The target is a putative thioesterase from Mycobacteriales.

Target sequence: MAEKSVVHTHRIPVRWSDFDMYRHMMNANYIELAQEARFAFAKDYFWSQDADFASVVRHLDVDFRYPLIWNGNHTVTVESQVTRVGNTSFTVYQEVKDTQGTVTCVIECVQVVVNEATQLPRPLTDKEKDILLNTAAVTVDE

Starting binder sequence: GKAKIDFTPDEMKALLFAQLIYRAENGEGKNMEEAVRRFLEKNRELLESVPSRRFAEAIAKYS

Backbone model:
């Protein structure tokens, strides 16, 4: 059975006021944008189906390639794709794109699933693995 | 430039708070506002130490 590759796309309006609060917002803002996109990912694939899915970031690899330039009514696009599913963890690869489609920042995010009540890591359920694998980019065998 | 960040257990708790705030503000799940308040009360000192505008706003809102 063939399935299409899946890239989750989230558009975020960026306002200049989100940058002035901390003087370091250029780099930190990319991380916050990527985080918001990962929440939108969880909403679209888990929370919208009433799945109680909680995950936290264990590790980030971030490649800041180009400054994202504020130009008024700017909307940032974050593309997210699951690239690995483990026993308690999964990896999401993300690209932050400006309005011209330039990849300004690349993020590789390792997330660990947690039990909300204990706040401790737990194994992914079979259903959770199936959801993550169906969103992963795979080449289908024909 | 490149950065690699490994998160400590306390930092992972802060990231869980961020997720709970997002869910509460976007209506994703019943009683998420109460879950945010309980998490804040249990972890207030840690969460108040985070230099984040969004955390400061959430702490003010849900205190």
């Amino acid at each position: 059975m063939a399935e299409k590759s899946v890239v989750h796309t989230h558009r975020i309006p960026v306002r200049w006021s989100d940058f002035d609060m901390y003087r370091h917002m250029m780099n930190a803002n990319y991380i916050e944008l990527a985080q918001e996109a990962r929440f939108a990912f969880a909403k679209d694939y888990f929370w919208s189906q009433d799945a109680d899915f909680a995950s936290v970031v264990r590790h980030l690899d971030v490649d800041f390639r180009y400054p994202l330039i504020w130009n008024g009514n700017h909307t940032v696009t974050v593309e997210s794709q699951v690239t690995r599913v483990g026993n308690t963890s999964f990896t999401v690869y993300q690209e932050v794109k400006d309005t011209q489609g330039t990849v300004t920042c690349v993020i590789e995010c390792v997330q660990v699933v947690v039990n909300e009540a204990t706040q401790l890591p737990r194994p992914l359920t079979d259903k959770e693995k199936d959801i993550l694998l169906n969103t992963a980019a795979v080449t289908v065998d024909e | 430039g490149k950065a690699k960040i490994d998160f400590t257990p306390d930092e992972m708790k802060a990231l869980l708070f961020a997720q709970l705030i997002y869910r509460a503000e976007n209506g994703e799940g019943k009683n998420m506002e109460e879950a945010v308040r309980r998490f804040l009360e249990k972890n207030r000192e840690l969460l108040e130490s985070v230099p984040s505008r969004r955390f400061a706003e959430a702490i003010a809102k849900y205190s």

All structures and outcomes described here are predicted by computation, and none has been checked in an experiment.

## Variant 1

What happens when the starting binder takes K13→Q and R23→S, both in its first helix?

Prediction: A large loss. Binder R23 originally rests against target W47 and forms a salt bridge with target E116, while K13 only grazes target Q119. The variant cannot be placed reliably on the target. Losing the arginine seems the likelier cause, though the substitutions are not tested separately.

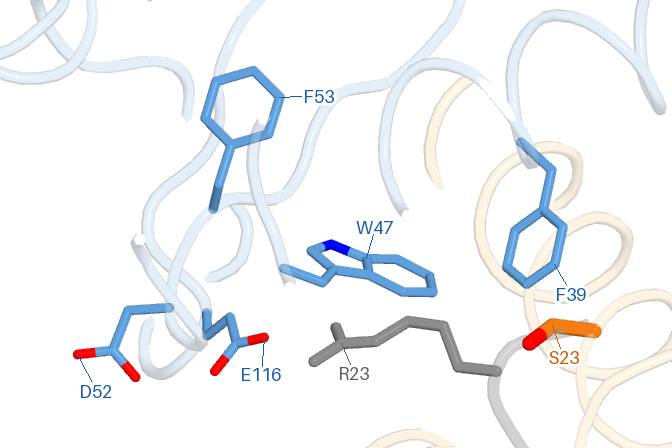
R23→S is shown with the old side chain in gray, the new one in orange and target residues, including W47, D52 and E116, in blue. Each close-up shows one of several predicted models, with close polar atoms joined by dashes; the description keeps to bonds found in a majority of the models.

## Variant 2

How does the binder fare with D6→F in its strand and L15→A in its first helix?

Prediction: About the same. Phenylalanine trades a hydrogen bond to target H59 for packing against it. Alanine gives up the leucine's contact with target V57 and only brushes target F39. Neither original side chain appears essential, and the start remains the running best.

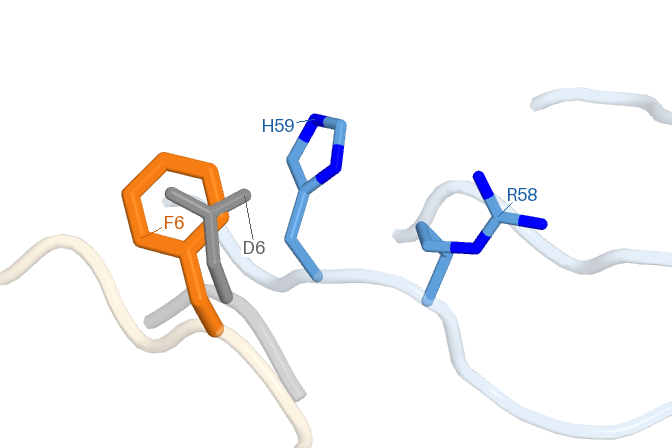
D6→F is shown beside target R58 and H59.

## Variant 3

Does R53→P, in the binder's third helix, make a difference?

Prediction: No appreciable change, so it is not kept. The arginine has only a marginal contact with target S17, and proline makes no lasting contact. Proline can disrupt a helix, but this peripheral position seems to tolerate it.

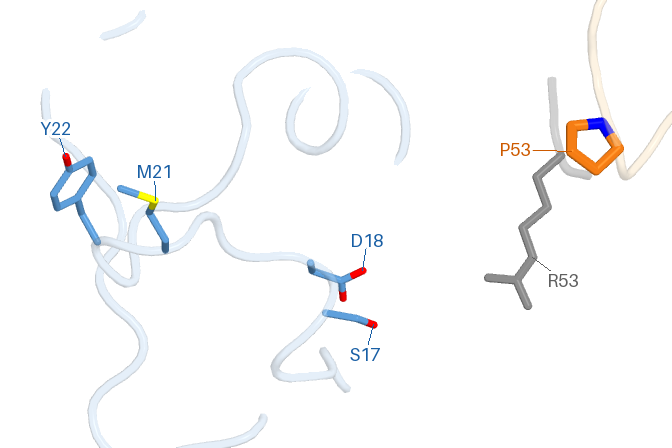
R53→P is shown with target S17, D18, M21 and Y22.

## Variant 4

What follows from pairing F39→L in the binder's second helix with S52→I in a loop?

Prediction: The pair brings a large loss. Beforehand, binder F39 lies against target Q119 and S52 has no stable target partner. Afterwards, no dependable bound arrangement emerges. These sparse contacts do not explain so large an effect; either substitution might disturb the binder's own fold.

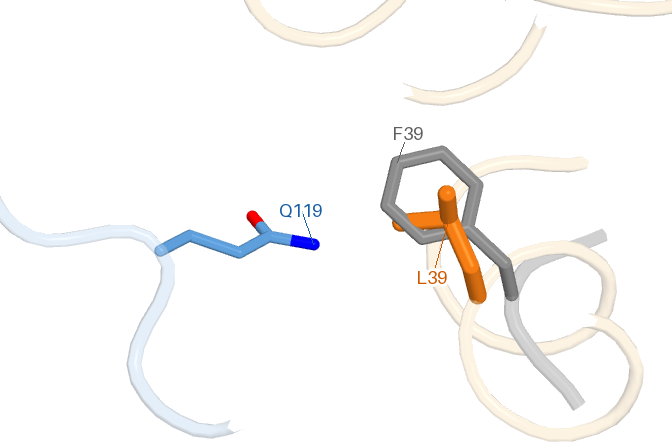
Binder F39→L is shown next to target Q119.

## Variant 5

What does G1→M do at the tip of the binder's strand?

Prediction: The design stays level with the start, which remains the running best. Methionine preserves the backbone hydrogen bond to target F64 and adds packing against that residue. Extra contact at a chain end may be too mobile to count for much.

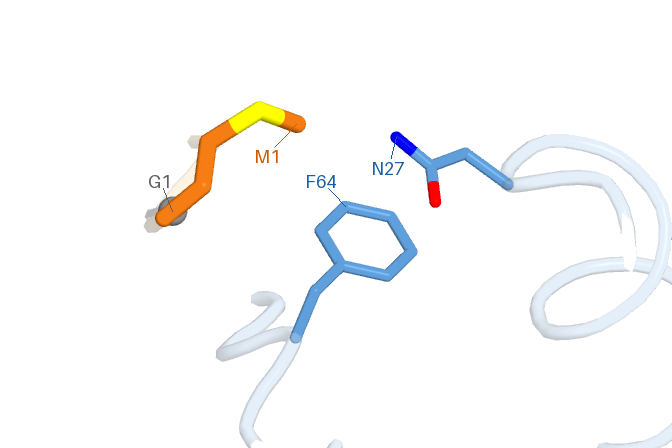
G1→M is shown with target N27 and F64.

## Variant 6

How does the design respond to F7→Y, which adds a hydroxyl to a ring in the binder's strand?

Prediction: A gain, making this the running best. Tyrosine keeps the phenylalanine's contacts with target V57, R58 and L60 and its backbone pairing with R58, and its backbone makes a further hydrogen bond to R58. Elsewhere, binder L20 meets target E116 and binder R23 forms a salt bridge with target D52. The hydroxyl has no evident target partner, so the benefit may come from a small shift in how the binder sits.

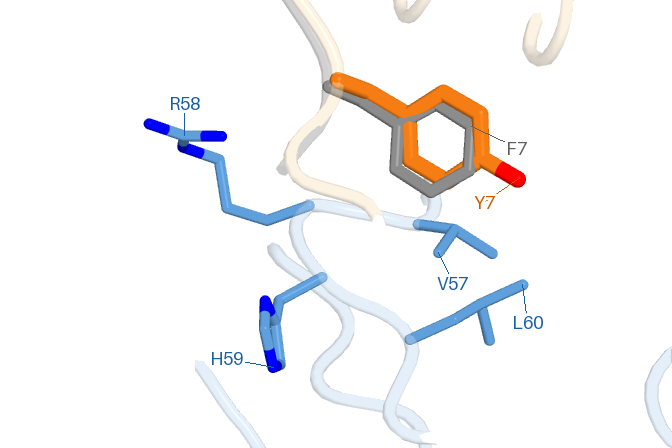
F7→Y is shown against target V57, R58, H59 and L60.

## Variant 7

What is the effect of G1→S in the strand together with L15→Q in the first helix?

Prediction: This is a gain, and both substitutions carry forward. Serine retains the backbone bond to target F64. Glutamine lies along target V56 and V57 and hydrogen-bonds to the V57 backbone, which a leucine side chain cannot do. That bond is a plausible cause, though it is not isolated. Other contacts shift too: binder A18 reaches target F39, while the recently acquired contacts with target E116 and D52 lapse.

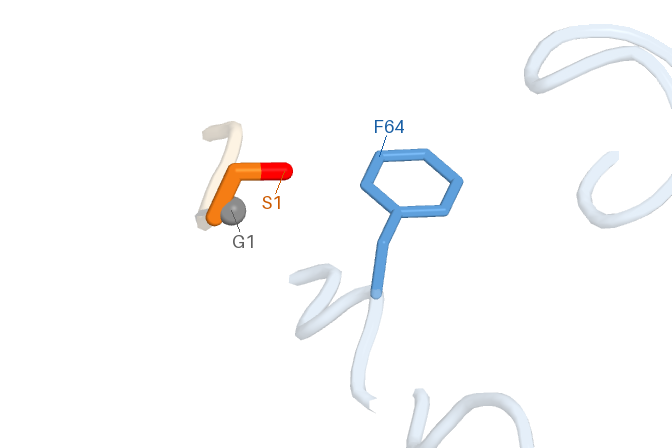
G1→S is shown beside target F64.

## Variant 8

Where do Y7→E in the strand and R23→M in the first helix leave the design?

Prediction: With a large loss against the running best. Glutamate maintains the backbone pairing with target R58 but no longer reaches target L60, and it puts a charge where a ring covered nonpolar surface. Methionine still touches target W47 but cannot form salt bridges. Binder M12 and L16 also lose contact with target V57 and V56, respectively. Either substitution, or both, could be responsible.

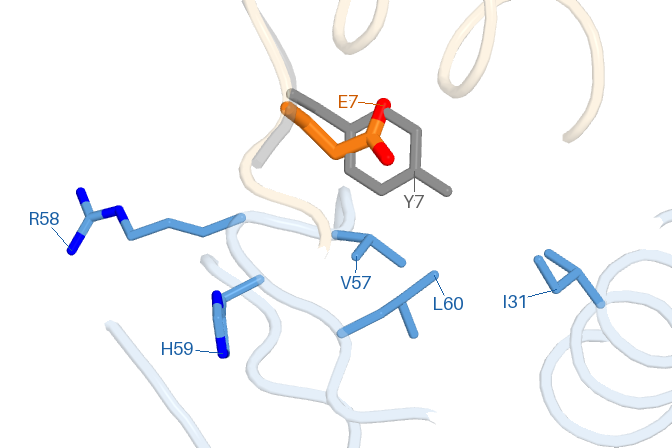
Y7→E is shown among target I31, V57, R58, H59 and L60.

## Variant 9

What if Y7→F returns the strand's original ring to the running best?

Prediction: Essentially no change, and Y7 stays. Both rings contact target V57, R58 and L60, with the same backbone pairing. Tyrosine's earlier advantage apparently depends on the rest of the binder, and here the aromatic ring seems sufficient.

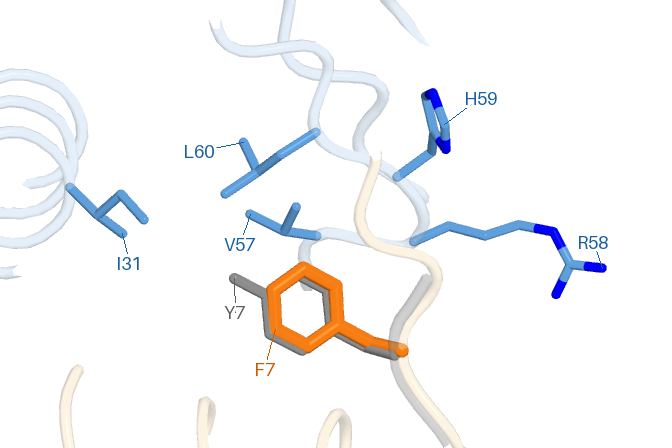
Y7→F is shown with target I31 and the stretch from V57 to L60.

## Variant 10

How do Q19→I in the first helix and E28→L in the following loop affect the design?

Prediction: Together they yield a gain and become part of the running best. Isoleucine keeps the contacts with target F39 and W47 and adds target A54. Leucine settles against target K43 and W47, where glutamate only skimmed W47. Binder R23 also regains its salt bridge to target D52. Nonpolar side chains probably suit this aromatic patch better than polar ones, although neither substitution can take the credit alone.

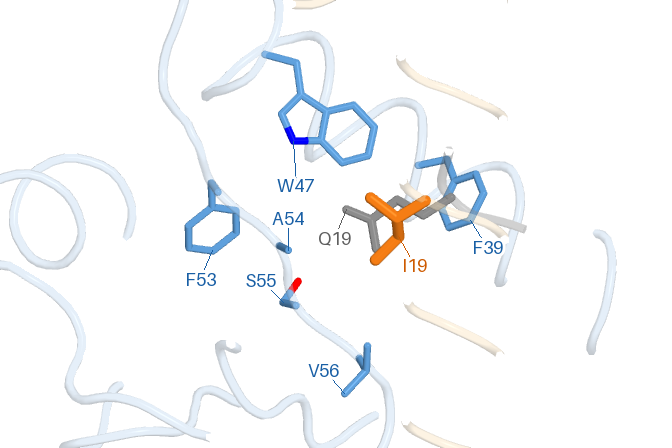
Q19→I is shown with nearby target residues, including F39, W47 and A54.

## Variant 11

What comes of combining K2→M in the strand with R23→G in the first helix?

Prediction: A large loss results. Methionine lies against target D63 much as lysine does. Glycine, however, gives up both the contact with target W47 and the salt bridge to target D52, and binder I19 loses touch with target A54. Glycine also tends to destabilize helices, so position 23 is the stronger suspect in this pair.

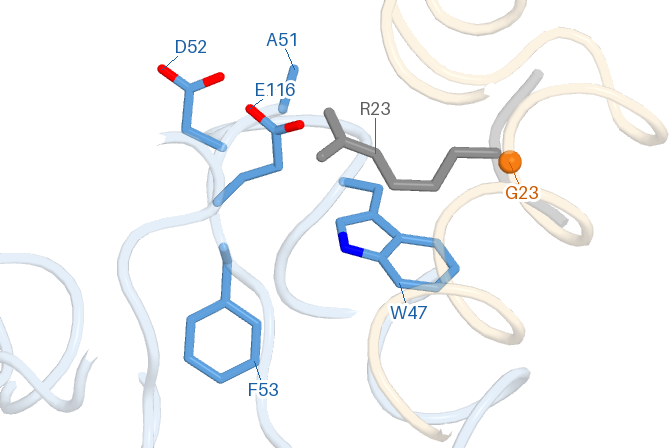
R23→G is shown near target W47, A51, D52, F53 and E116.

## Variant 12

Does A35→R, in the binder's second helix, alter the outcome?

Prediction: It gives a gain and joins the running best. Alanine makes no sustained contact with the target, whereas arginine reaches target D52 and E116 and forms salt bridges with both. Binder K42 also picks up a hydrogen bond to the backbone of target A117. This substitution is made alone, and its benefit most likely comes from placing a long, positive side chain beside acidic ones.

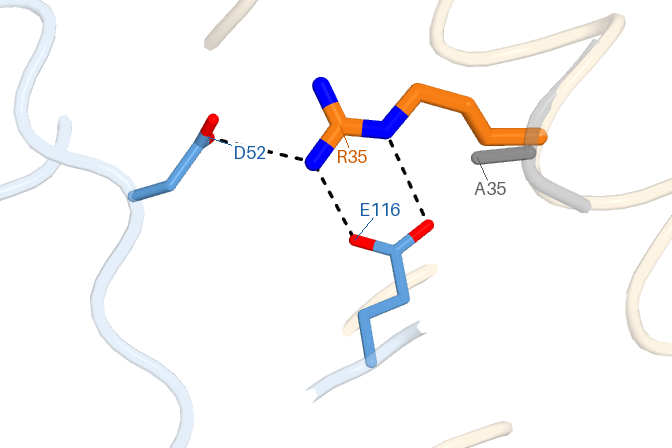
A35→R is shown with target D52 and E116.

## Variant 13

What happens with R23→W in the first helix?

Prediction: Neither gain nor loss, so R23 is retained. Tryptophan spreads over target W47, D52, F53 and A54, but the salt bridge to D52 disappears and binder L28 parts from target K43. Broader packing may offset the missing charge. With R35 present, at least, position 23 need not be positive.

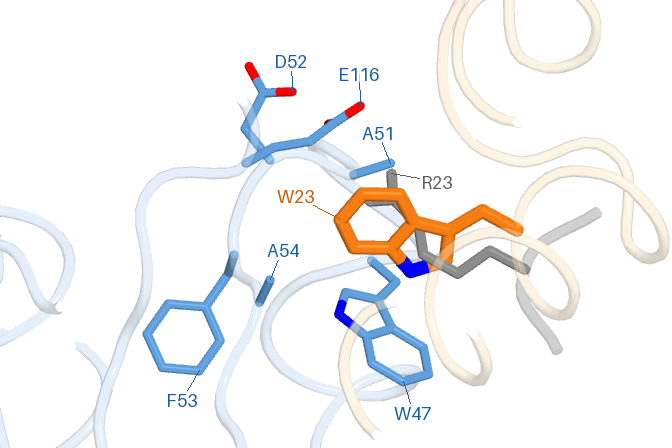
R23→W is shown among target residues including W47, D52, F53 and A54.

## Variant 14

How does K4→T in the strand compare with the running best?

Prediction: It comes out about even and is not adopted. A hydrogen bond to target D61 replaces the salt bridge, and the backbone of binder I5 loses its bond to target H59. Threonine is well suited to strands and still offers D61 a polar partner, which may explain the tolerance.

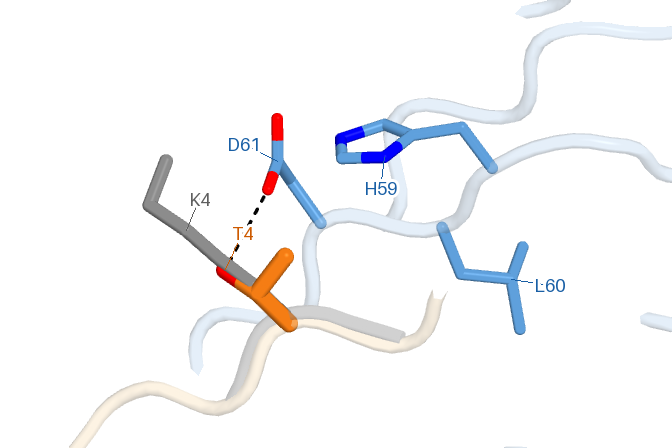
K4→T is shown alongside target H59, L60 and D61.

## Variant 15

What do I19→F and Y22→P, both in the first helix, do together?

Prediction: They produce a loss. Phenylalanine still contacts target F39 and W47, reaching target Q35 in place of A54. Proline keeps the tyrosine's contact with target F39 but not with W47, and it lacks the backbone NH needed for helical hydrogen bonding. A distorted helix or an oversized side chain at position 19 could each contribute.

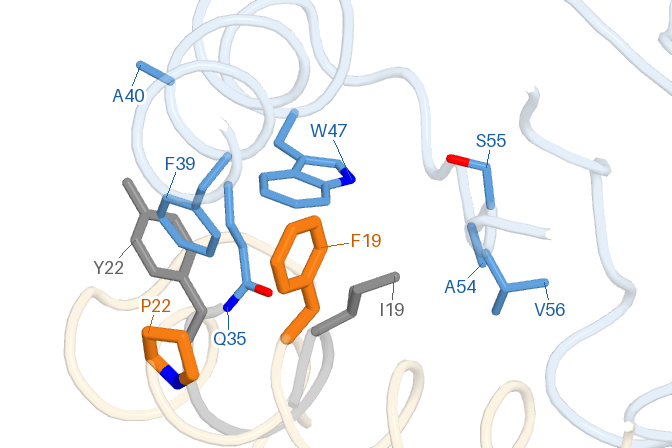
I19→F and Y22→P are shown with target residues including Q35, F39, W47 and A54.

## Variant 16

What is the result of F39→N in the binder's second helix?

Prediction: Little changes, and the running best stands. Asparagine makes only glancing contact with target Q119, while binder N43 gains a hydrogen bond to that residue. The ring is dispensable here, which cautions against blaming the loss in variant 4 on its removal alone.

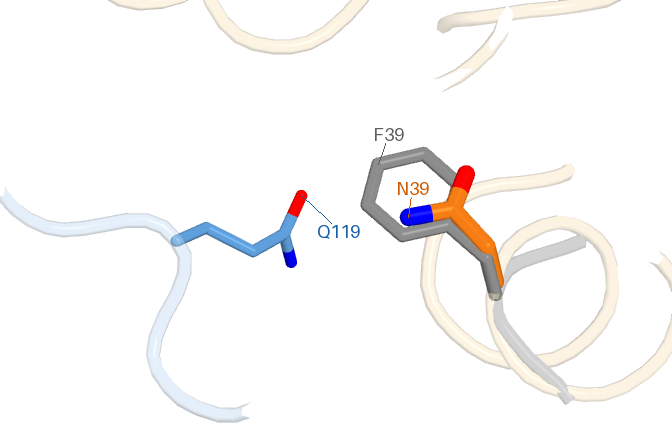
Binder F39→N is shown beside target Q119.

## Variant 17

With I19, L28 and R35 now in the binder, how does Y7→F in the strand fare?

Prediction: The outcome is again effectively unchanged, and Y7 remains. Phenylalanine reproduces the contacts with target V57, R58 and L60 and the backbone pairing with R58, suggesting that the hydroxyl adds little in this setting.

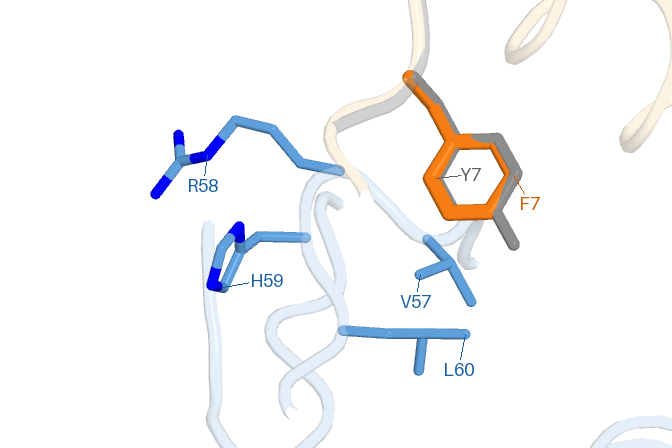
Y7→F is shown against target V57, R58, H59 and L60.

## What the predictions favor

The best design overall is variant 12, a large predicted gain over the start. It carries G1→S, F7→Y, L15→Q, Q19→I, E28→L and A35→R.

Final binder sequence: SKAKIDYTPDEMKAQLFAILIYRAENGLGKNMEERVRRFLEKNRELLESVPSRRFAEAIAKYS

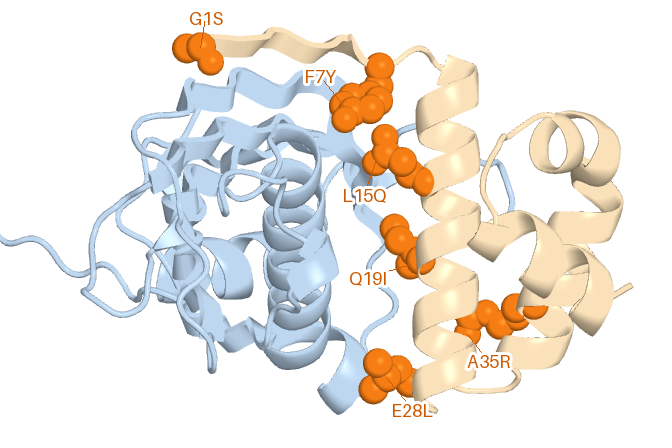
The final complex is shown with the target in pale blue, the binder in pale orange and the side chains that differ from the start as orange spheres.

The predictions favor a binder strand whose positions 1, 3, 5 and 7 pair through the backbone with target F64, V62, L60 and R58. Side chains at binder positions 1, 4 and 6 have some freedom, while position 7 does well with an aromatic ring over target V57 and L60.

In the first helix, the favored arrangement has nonpolar M12 and L16 against target V56, and Q15 hydrogen-bonded to the backbone of target V57. Binder I19, Y22 and the loop residue L28 give hydrophobic cover to the patch around target F39 and W47. Position 23 suits a large side chain, arginine or tryptophan, that spans target W47 and D52. From the second helix, arginine at 35 complements acidic target D52 and E116.

The predictions argue against small residues at binder position 23, glutamate at 7 and proline at 22, as well as the combination of F39→L and S52→I. Each of these warnings comes from a variant with paired substitutions, so the blame on any single residue remains an inference.